# Helix and loop mutations in a minibinder against LldR

The target was LldR, a DNA-binding transcriptional repressor from Hyphomicrobiales, and the sequence used may represent just one of its domains. The site was a largely helical surface, approached by a minibinder of 72 residues.

Target sequence: MLIEGEMAYLAAERWAPDDMARLETALANMSREEDELGTVDEDLAFRAAIVAASHNKMGIAVYASKMPSIRIGMNMQRGVYKLLPKSRKPQGLKEHRAILDLIRDRKAAEVRDAIYNHISYFHSDLRRYG

Starting binder: LLEEIKRIMKNEEPSLEVLWRLEKLFLELIETAPEDAKRIFMRIFYFINRYDDNAVNFGPGAPPDPPEIKRN

Co-folded model of the target and the binder:
Amino acid sequence: MLIEGEMAYLAAERWAPDDMARLETALANMSREEDELGTVDEDLAFRAAIVAASHNKMGIAVYASKMPSIRIGMNMQRGVYKLLPKSRKPQGLKEHRAILDLIRDRKAAEVRDAIYNHISYFHSDLRRYG
Amino acid sequence: LLEEIKRIMKNEEPSLEVLWRLEKLFLELIETAPEDAKRIFMRIFYFINRYDDNAVNFGPGAPPDPPEIKRN
């Protein structure tokens, strides 16, 4: 949570055209299927592209070391999403697009806050139902 | 299955090996006892967070509907 928000902050400040091209490609890969979030691997690729765009070597290394546990959590989340009503299915493509747009527009503080709010919303929603 | 998941979280420290064991058990619980899976998921999620200080996921499309602005 905190590291991803800070990396997005730096990405908004530091991205170069090649970084933005990689981000757009990663988002496009996730958007290929109707109603889908993209695969876990595609979602992770989008997150990794943001972290890489931060150009913060320490943050990149820390994020890479945490990737296995992040993948495990995402697999479990996706399993739980299958149990939820359709009206409560994730709309992550909209959220990922909004995050990318904030990075492209260099809105560093806004994207950090959006990532924090995105995570907080998910936890709030699940806590209410179970 | 649920009791084994609880026992692991109570008695073992989080490590990747423990997290992998929990993943397998939880995915099986989803198929065999989905209501139990819904109830225990957040406790497992917090257990994973203890392993990884920043392990709170970006949210693989956490469901902001309305989107991220109004629910946060």
């Amino acid at each position: 949570m905190l590291i991803e928000g800070e990396m997005a902050y730096l990405a908004a400040e530091r991205w170069a055209p090649d970084d933005m091209a990689r981000l757009e490609t990663a988002l496009a890969n996730m958007s290929r299927e109707e109603d889908e979030l993209g695969t876990v691997d595609e979602d992770l690729a989008f997150r990794a592209a943001i972290v890489a765009a931060s150009h913060n070597k320490m943050g990149i290394a820390v994020y890479a070391s945490k990737m296995p546990s992040i993948r495990i959590g995402m697999n479990m989340q996706r399993g739980v999403y299958k149990l939820l009503p359709k009206s409560r299915k994730p709309q992550g493509l909209k959220e990922h697009r909004a995050i990318l747009d904030l990075i492209r527009d260099r809105k560093a503080a806004e994207v950090r806050d959006a990532i924090y709010n995105h995570i907080s919303y998910f936890h709030s929603d699940l806590r209410r139902y179970g | 299955l649920l009791e084994e998941i609880k026992r692991i979280m109570k008695n073992e420290e989080p490590s990747l090996e423990v997290l992998w064991r929990l993943e397998k058990l939880f995915l099986e619980l989803i198929e065999t006892a989905p209501e139990d899976a819904k109830r225990i998921f957040m406790r497992i999620f917090y257990f994973i967070n203890r392993y990884d200080d920043n392990a709170v996921n970006f949210g693989p499309g956490a469901p902001p509907d309305p989107p991220e602005i109004k629910r946060n």

The binder initially laid its second and third helices against a mostly hydrophobic strip of the target, running from P68 through I72, M76 and V80 to L83. Binder residues E23, F26, F41, I44 and I48 surrounded target M76, and helix 3 also reached target F122, H123 and L126. A long loop then led to the binder's fourth helix.

All structures here were predicted, and the outcomes came from scoring their interfaces, with nothing measured. Each trial mutated the best design so far, called the parent.

## Trial 1: P60F/A62F

Two phenylalanines went into the binder's long loop, where neither P60 nor A62 had a steady contact with the target. Predicted binding was essentially unchanged, and the parent stayed. In a shifted pose, F60 grazed target I119 and F122, F62 rested on target L126, and binder F58 met target I70. These added hydrophobic contacts brought no evident benefit.

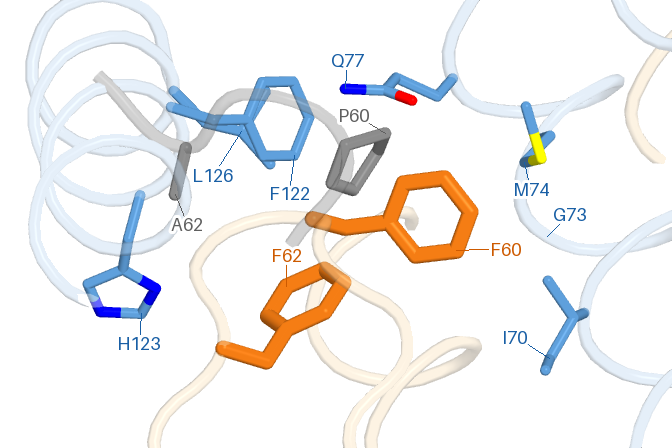
P60F/A62F with the old binder laid onto the new pose, showing old side chains in gray, new ones in orange and target residues, including I70, F122 and L126, in blue. These views use one predicted model apiece and draw its polar contacts as dashes; the description keeps to bonds found in a majority of the models.

## Trial 2: M42H

Binder M42, which lay against target H123 and L126 from helix 3, became histidine. The variant was level with the parent by the score and was not kept. The binder moved and H42 leaned on target R127, so one contact may have compensated for the others.

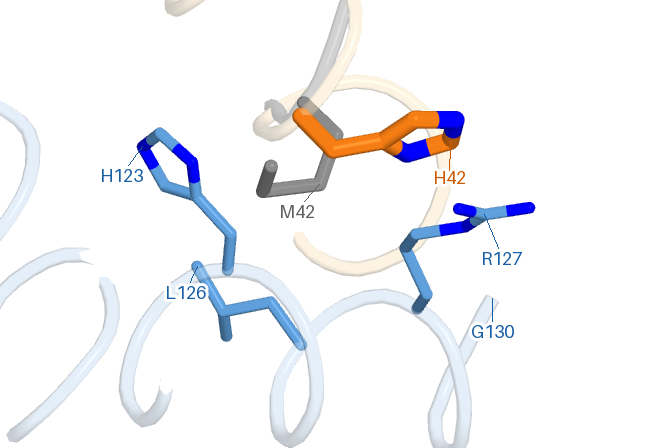
M42H beside target H123, L126, R127 and G130.

## Trial 3: P64A

Alanine replaced P64, a binder loop residue with no consistent partner on the target. This made no appreciable difference to predicted binding, and proline was retained. Although the pose changed, A64 found no partner either, suggesting that the ring's rigidity mattered little here.

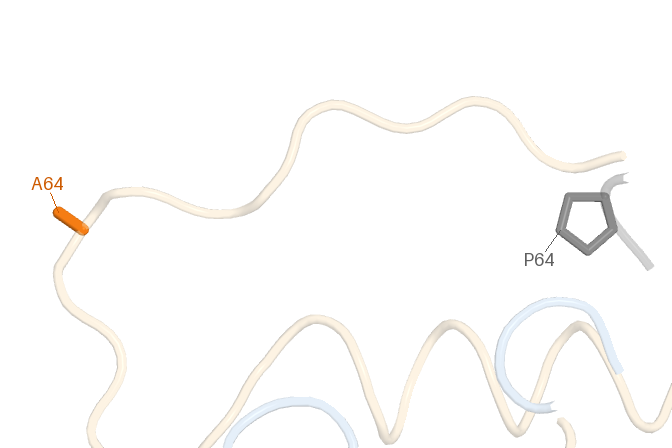
P64A with the old binder laid onto the new pose and no target residue near enough to draw.

## Trial 4: V56L

V56, another binder loop residue without a lasting contact, was enlarged to leucine. The two designs were predicted to bind about equally, so the parent stood. L56 brushed target V62 and K66 in an altered pose, probably burying too little surface to matter.

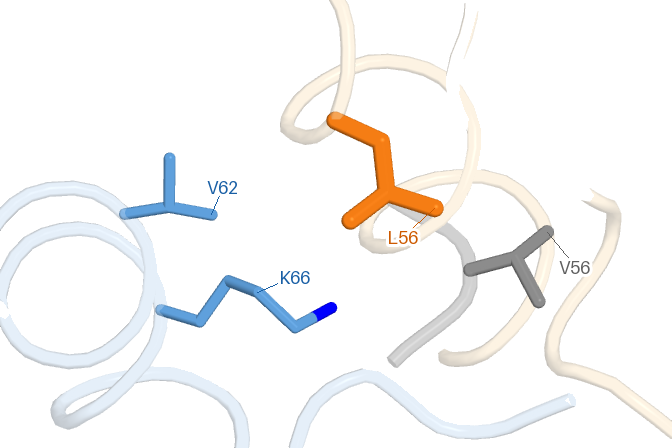
V56L near target V62 and K66, with the old binder superposed on the new pose.

## Trial 5: R39Q

In binder helix 3, R39 just reached target G130 and was changed to glutamine. The mutation was neutral by the score and was left behind. The pose shifted and Q39 had no steady contact, so neither the charge nor the slight touch seemed important.

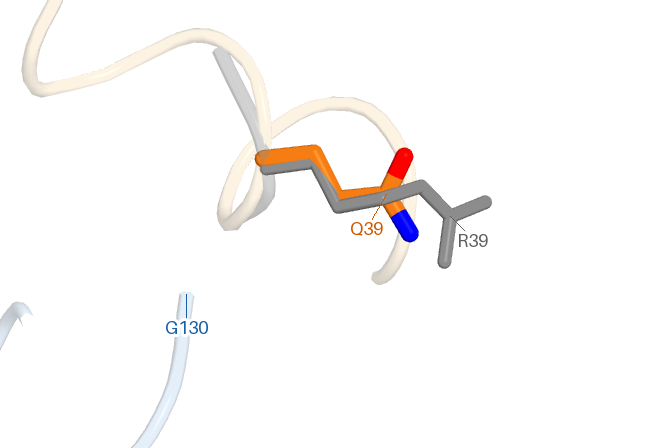
R39Q with target G130.

## Trial 6: A62Y/E68Y

Tyrosines replaced binder A62 in the loop and E68 in helix 4, both previously unengaged. Predicted binding held steady, leaving the parent in place. With the binder repositioned, Y62 skimmed target R127 and Y68 found no regular partner. Neither ring appeared to have a pocket to fill.

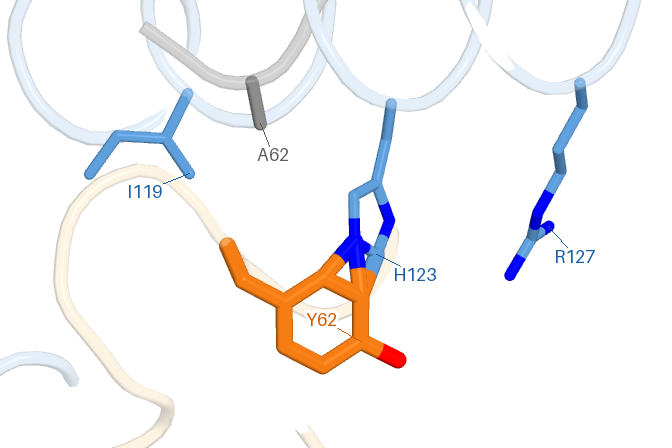
A62Y near target I119, H123 and R127, with the old binder laid onto the new pose.

## Trial 7: D53Y/F58V

This pair changed binder loop residues D53, which lightly touched target K66, and F58, which had no stable contact. The result scored much like the parent and was set aside. Neither Y53 nor V58 engaged the target in the shifted pose, consistent with these side chains contributing little at this stage.

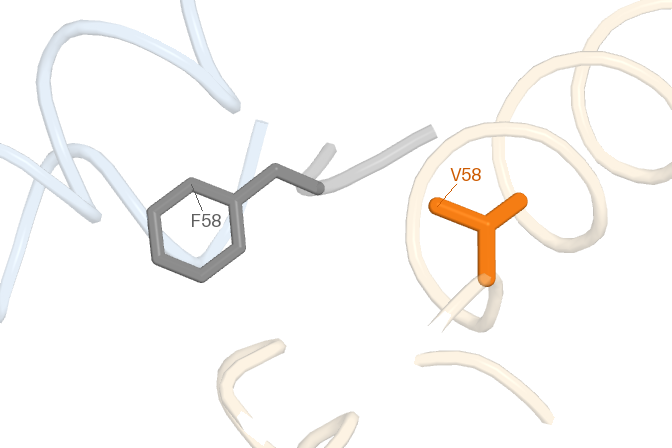
F58V with the old binder superposed on the new pose and no target residue within drawing distance.

## Trial 8: F45M/D53P/N54E

One mutation in binder helix 3 accompanied two at the start of the loop. F45 had rested on target H123, D53 had grazed target K66, and N54 had lacked a steady contact. The variant was predicted to bind more tightly and became the parent.

In the new pose, E54 lay against target L2, I3, K66 and I70 and hydrogen-bonded to the backbone of target I3 and E4. M45 met target M76, and P53 brushed target L2. Elsewhere, binder M42, A55 and N57 gained contacts with target R127, S69 and I119, respectively.

A carboxylate suits the exposed backbone amides at the start of a helix, which may have outweighed the nearby negative charge of target E4. Proline may also have stiffened the loop, but the trial isolated none of the three mutations.

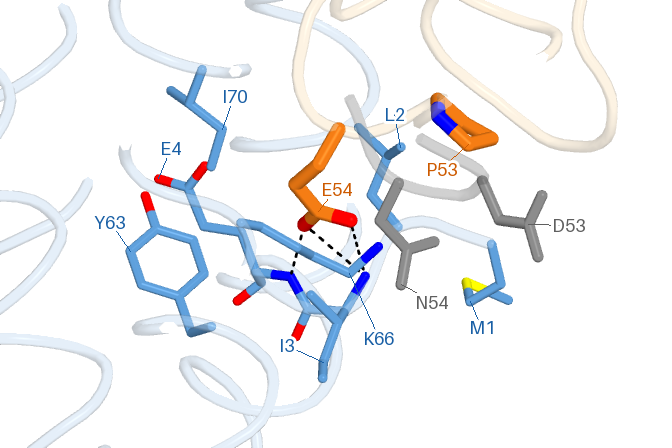
N54E and D53P with target residues including L2, I3, E4, K66 and I70.

## Trial 9: L19V/F26S

Two side chains in binder helix 2 were shortened: L19, which contacted target I72, and F26, which covered target M76 and V80. Together the mutations were predicted to diminish binding sharply, and they were dropped. The binder could not be placed reliably, so its new contacts were unknown. Loss of hydrophobic cover over the central strip was a plausible cause, with each mutation's share unresolved.

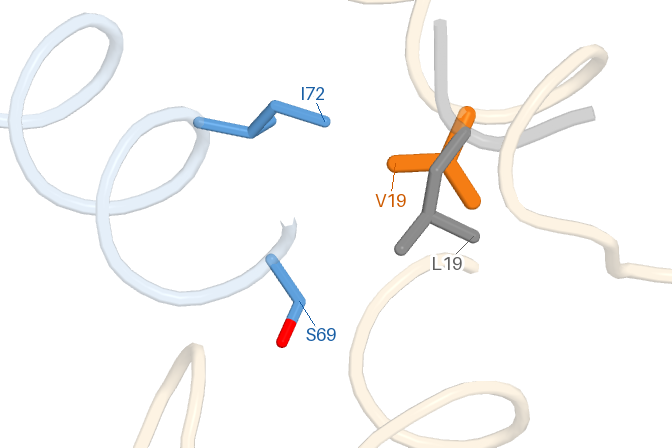
L19V with target S69 and I72.

## Trial 10: F41H/Y51H/E54Y

In binder helix 3, F41 had contacted target M76, Q77, V80 and L126, and Y51 had lain on target S69. Loop residue E54 had held the backbone of target I3 and E4. The triple mutant was inferior by the score, and the parent remained.

As the pose shifted, H41 lost target M76, H51 only grazed target S69, and Y54 disengaged. Binder M45 also slid from target M76 to G73, while binder L16 and A55 left target S69. Either the lost backbone hydrogen bonds or the poorer burial of the target's helix could have been responsible.

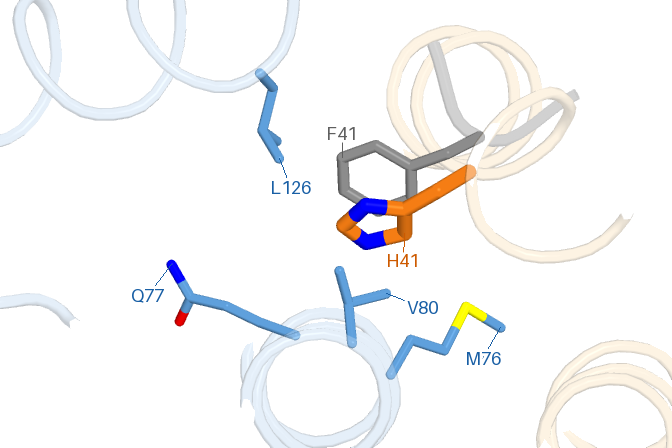
F41H among target M76, Q77, V80 and L126.

## Trial 11: L19A/E23R

Both mutations fell in binder helix 2. L19 had touched target I72, while E23 had stretched across target I72 and M76 and hydrogen-bonded to target N75. This variant was predicted to bind far more weakly and was discarded.

No dependable arrangement of the complex emerged. Alanine may have uncovered target I72, and arginine may have been unable to reproduce glutamate's fit and hydrogen bond. Trial 9 also shortened binder L19, but neither trial changed it alone.

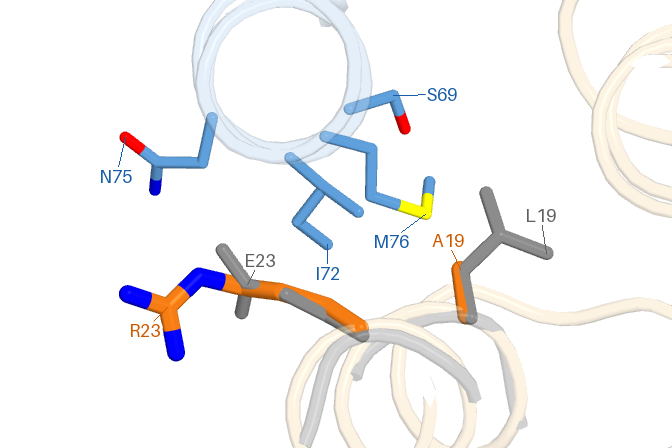
E23R and L19A with target S69, I72, N75 and M76.

## Trial 12: R39K/R71N

Binder arginines in helices 3 and 4, neither in steady contact with the target, became lysine and asparagine. The score scarcely distinguished the variant from the parent, which was kept. The new side chains were also unengaged. A change of pose separated binder M42 from target R127 and binder F58 from target H123, suggesting that those contacts were dispensable.

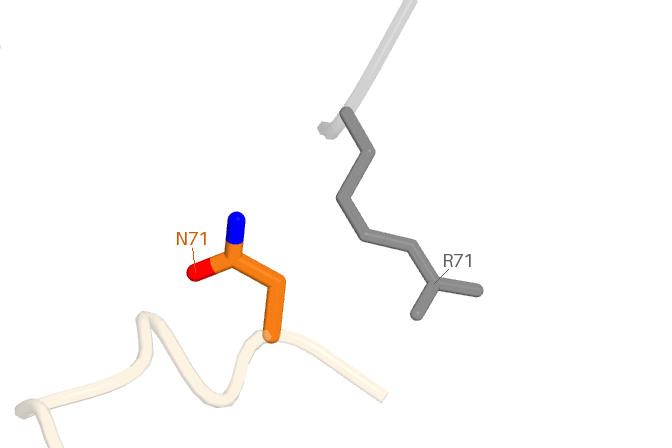
R71N with the old binder laid onto the new pose and no target residue close enough to show.

## Trial 13: L16R/V56S/F58N

Three hydrophobic binder residues became polar or charged. L16 in helix 2 had covered target P68 and S69, while in the loop V56 had made a backbone hydrogen bond to target H123 and F58 had leaned on the same histidine. The combination was predicted to diminish binding and was not carried forward.

R16 retained only target P68, and S56 and N58 had no steady partners. The shifted pose brought some new contacts, including a backbone hydrogen bond between binder Y51 and target K66, but drew binder E23 and M45 off target M76. A looser loop and a less buried central methionine may both have contributed.

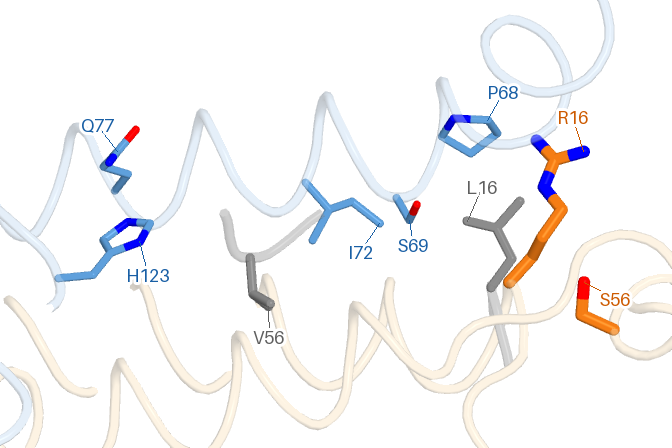
L16R and V56S with target P68, S69, I72, Q77 and H123.

## Trial 14: M45A

Binder M45, lying against target M76 from helix 3, was trimmed to alanine. Predicted binding stayed about the same, and methionine was retained. A45 made no consistent contact, so this side chain appeared optional, perhaps because other binder residues also covered target M76. That argued against the M45 contact as the main source of the gain in trial 8.

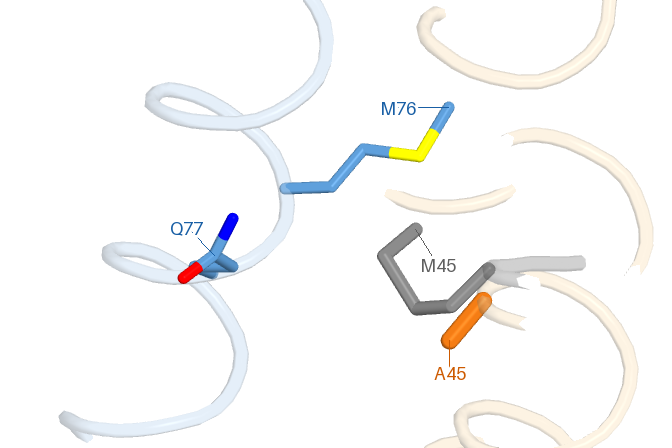
M45A beside target M76 and Q77.

## Trial 15: N49S/P67Y

Binder N49 in helix 3 became serine and P67 in helix 4 became tyrosine. Neither had been steadily touching the target. The pair was superior by the score and gave the new parent.

S49 merely brushed target L126 and Y67 had no stable partner, so their own contacts did not explain the result. The pose changed, however: binder E54 formed a salt bridge with target K66, and binder F58 moved from target H123 onto Q77 and F122. The effect was probably indirect, with one or both mutations letting the loop settle differently.

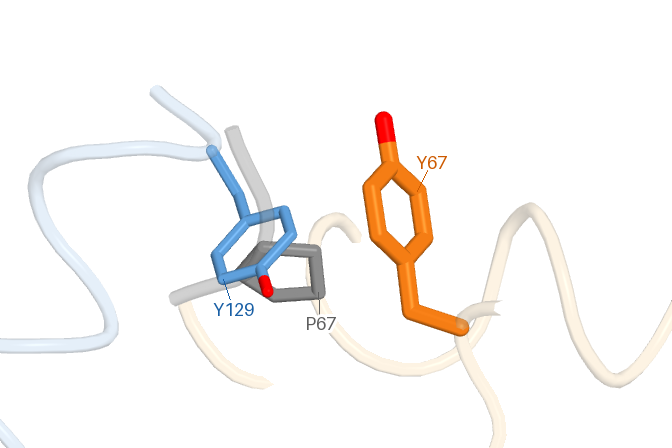
P67Y near target Y129, with the old binder superposed on the new pose.

## Trial 16: M45I/S49H/N57W

In binder helix 3, M45 had bridged target M76 and F122, and S49 had just reached target L126. Loop residue N57 had hydrogen-bonded to target E4 and rested on target I119. With all three replaced, the design was predicted to bind more weakly, so the parent stood.

I45 kept only target F122, H49 met target H123, and W57 lay against target R47 and I119 without the hydrogen bond. Because the previous parent had tolerated alanine at position 45, the lost polar contact or the added bulk at 49 seemed likelier causes, though neither was tested separately.

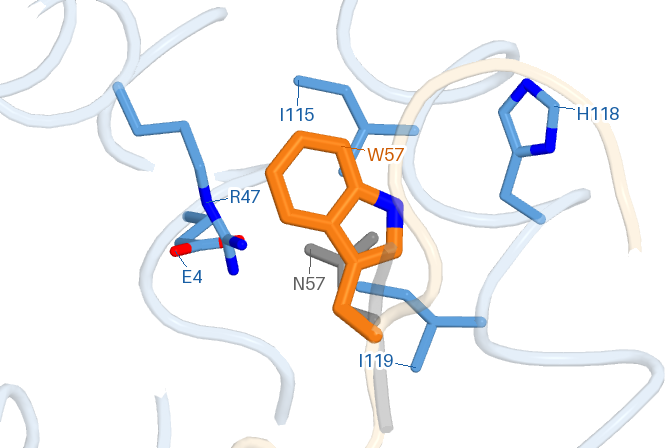
N57W among target E4, R47, I115, H118 and I119.

## Trial 17: D65L

Late in the binder's loop, D65 made only glancing contact with target R88 and Y129. Replacing it with leucine was predicted to boost binding, and this variant became the parent.

L65 nestled against target Y81 and F122. Binder P63 also gained target Y81 and P90, and binder Y46 gained target Y129, although binder D52 no longer lay snugly against target K66. Here the credit belonged to a single mutation. The aromatic patch probably favored leucine because it could be buried without the cost of stripping water from a carboxylate.

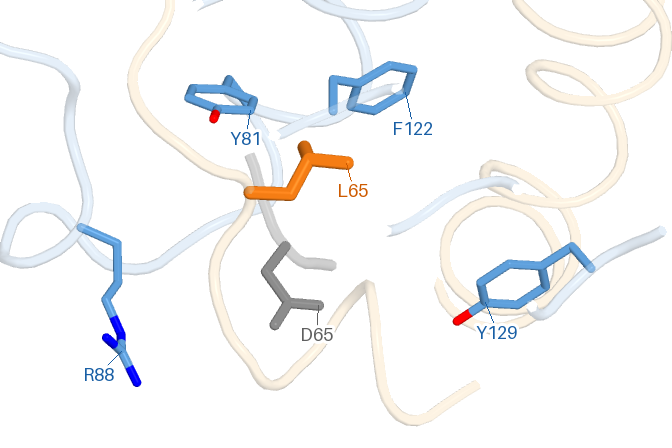
D65L with target Y81, R88, F122 and Y129.

## Trial 18: K10E/P60Y/K70L

Binder K10 in helix 1 had no regular contact, whereas loop residue P60 now sat against target R47, E95, H96 and I99. K70 in helix 4 made a salt bridge with target D125 and a backbone hydrogen bond to target Y129. By the score, the triple mutant was inferior, and it was not adopted.

Y60 kept proline's partners, added target F46 and I115, and hydrogen-bonded to target E4. L70, however, only skimmed target Y129, and binder L65 lost target F122. The missing salt bridge, or a loop displaced by the larger ring, may have outweighed the added contacts.

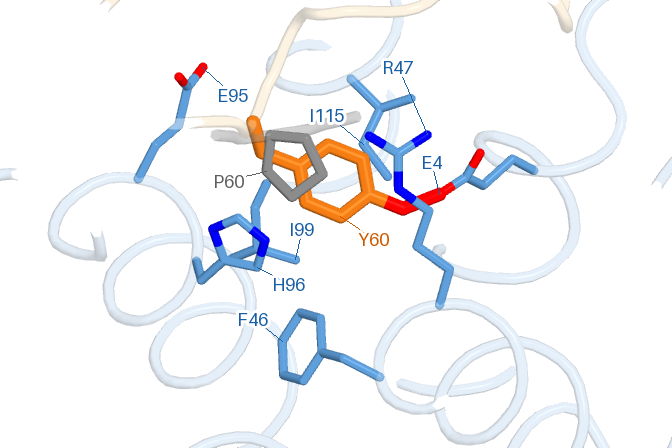
P60Y with target residues including E4, R47, E95, H96 and I99.

## Trial 19: R71N

R71 in binder helix 4, lightly touching target Y129, was changed to asparagine alone. Binding was predicted to be much the same, and the parent was kept. N71 grazed target R128 and Y129, and binder M42 picked up target L126. As in trial 12, the position seemed peripheral.

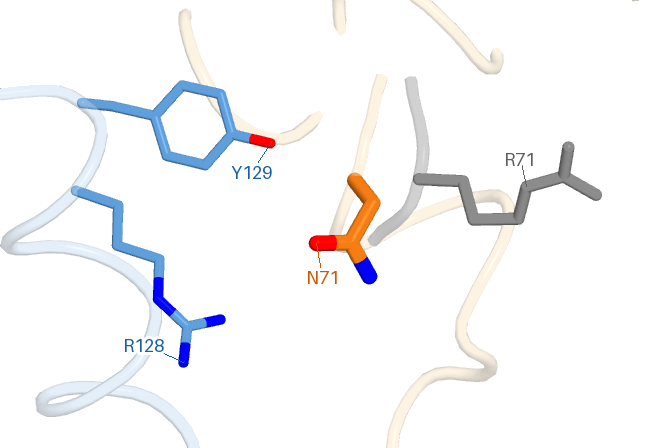
R71N beside target R128 and Y129.

## The resulting design and what the target favored

The best design was the parent from trial 17, carrying F45M/N49S/D53P/N54E/D65L/P67Y. It was predicted to bind far more tightly than the start, and its interface was modelled with confidence.

Final binder: LLEEIKRIMKNEEPSLEVLWRLEKLFLELIETAPEDAKRIFMRIMYFISRYDPEAVNFGPGAPPLPYEIKRN

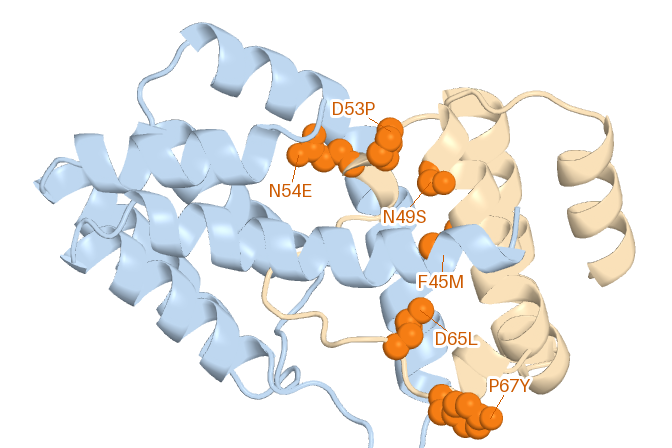
The whole final complex, with the target in pale blue, the binder in pale orange and side chains that differ from the start as orange spheres.

The predictions favored substantial hydrophobic side chains over the target's central strip. Binder L16 covered target P68, binder L19 and W20 covered target I72, and binder F26, F41, I44 and I48 enclosed target M76, with the two phenylalanines extending to target V80. Binder E23 edged this core with a hydrogen bond to target N75.

They also favored an engaged loop and fourth helix. The polar anchors were binder E54 at target K66 and the backbone of target I3 and E4, binder N57 at target E4, and binder K70 at target D125. Among these lay the binder's nonpolar F58, compact P60 and L65. The leucine, facing target Y81 and F122, was the only improvement traced to a single mutation. Binder S49 and Y67 were favored as a pair, apparently indirectly.

The predictions went most strongly against combinations that shortened binder L19 while removing the ring of F26 or reversing the charge of E23. They also disfavored combinations that made contacting hydrophobic residues polar or replaced the polar anchors. Binder positions 39 and 71 tolerated the substitutions tried, and aromatic residues at 60 or 62 brought no predicted gain in the variants that carried them, even when they touched more of the target.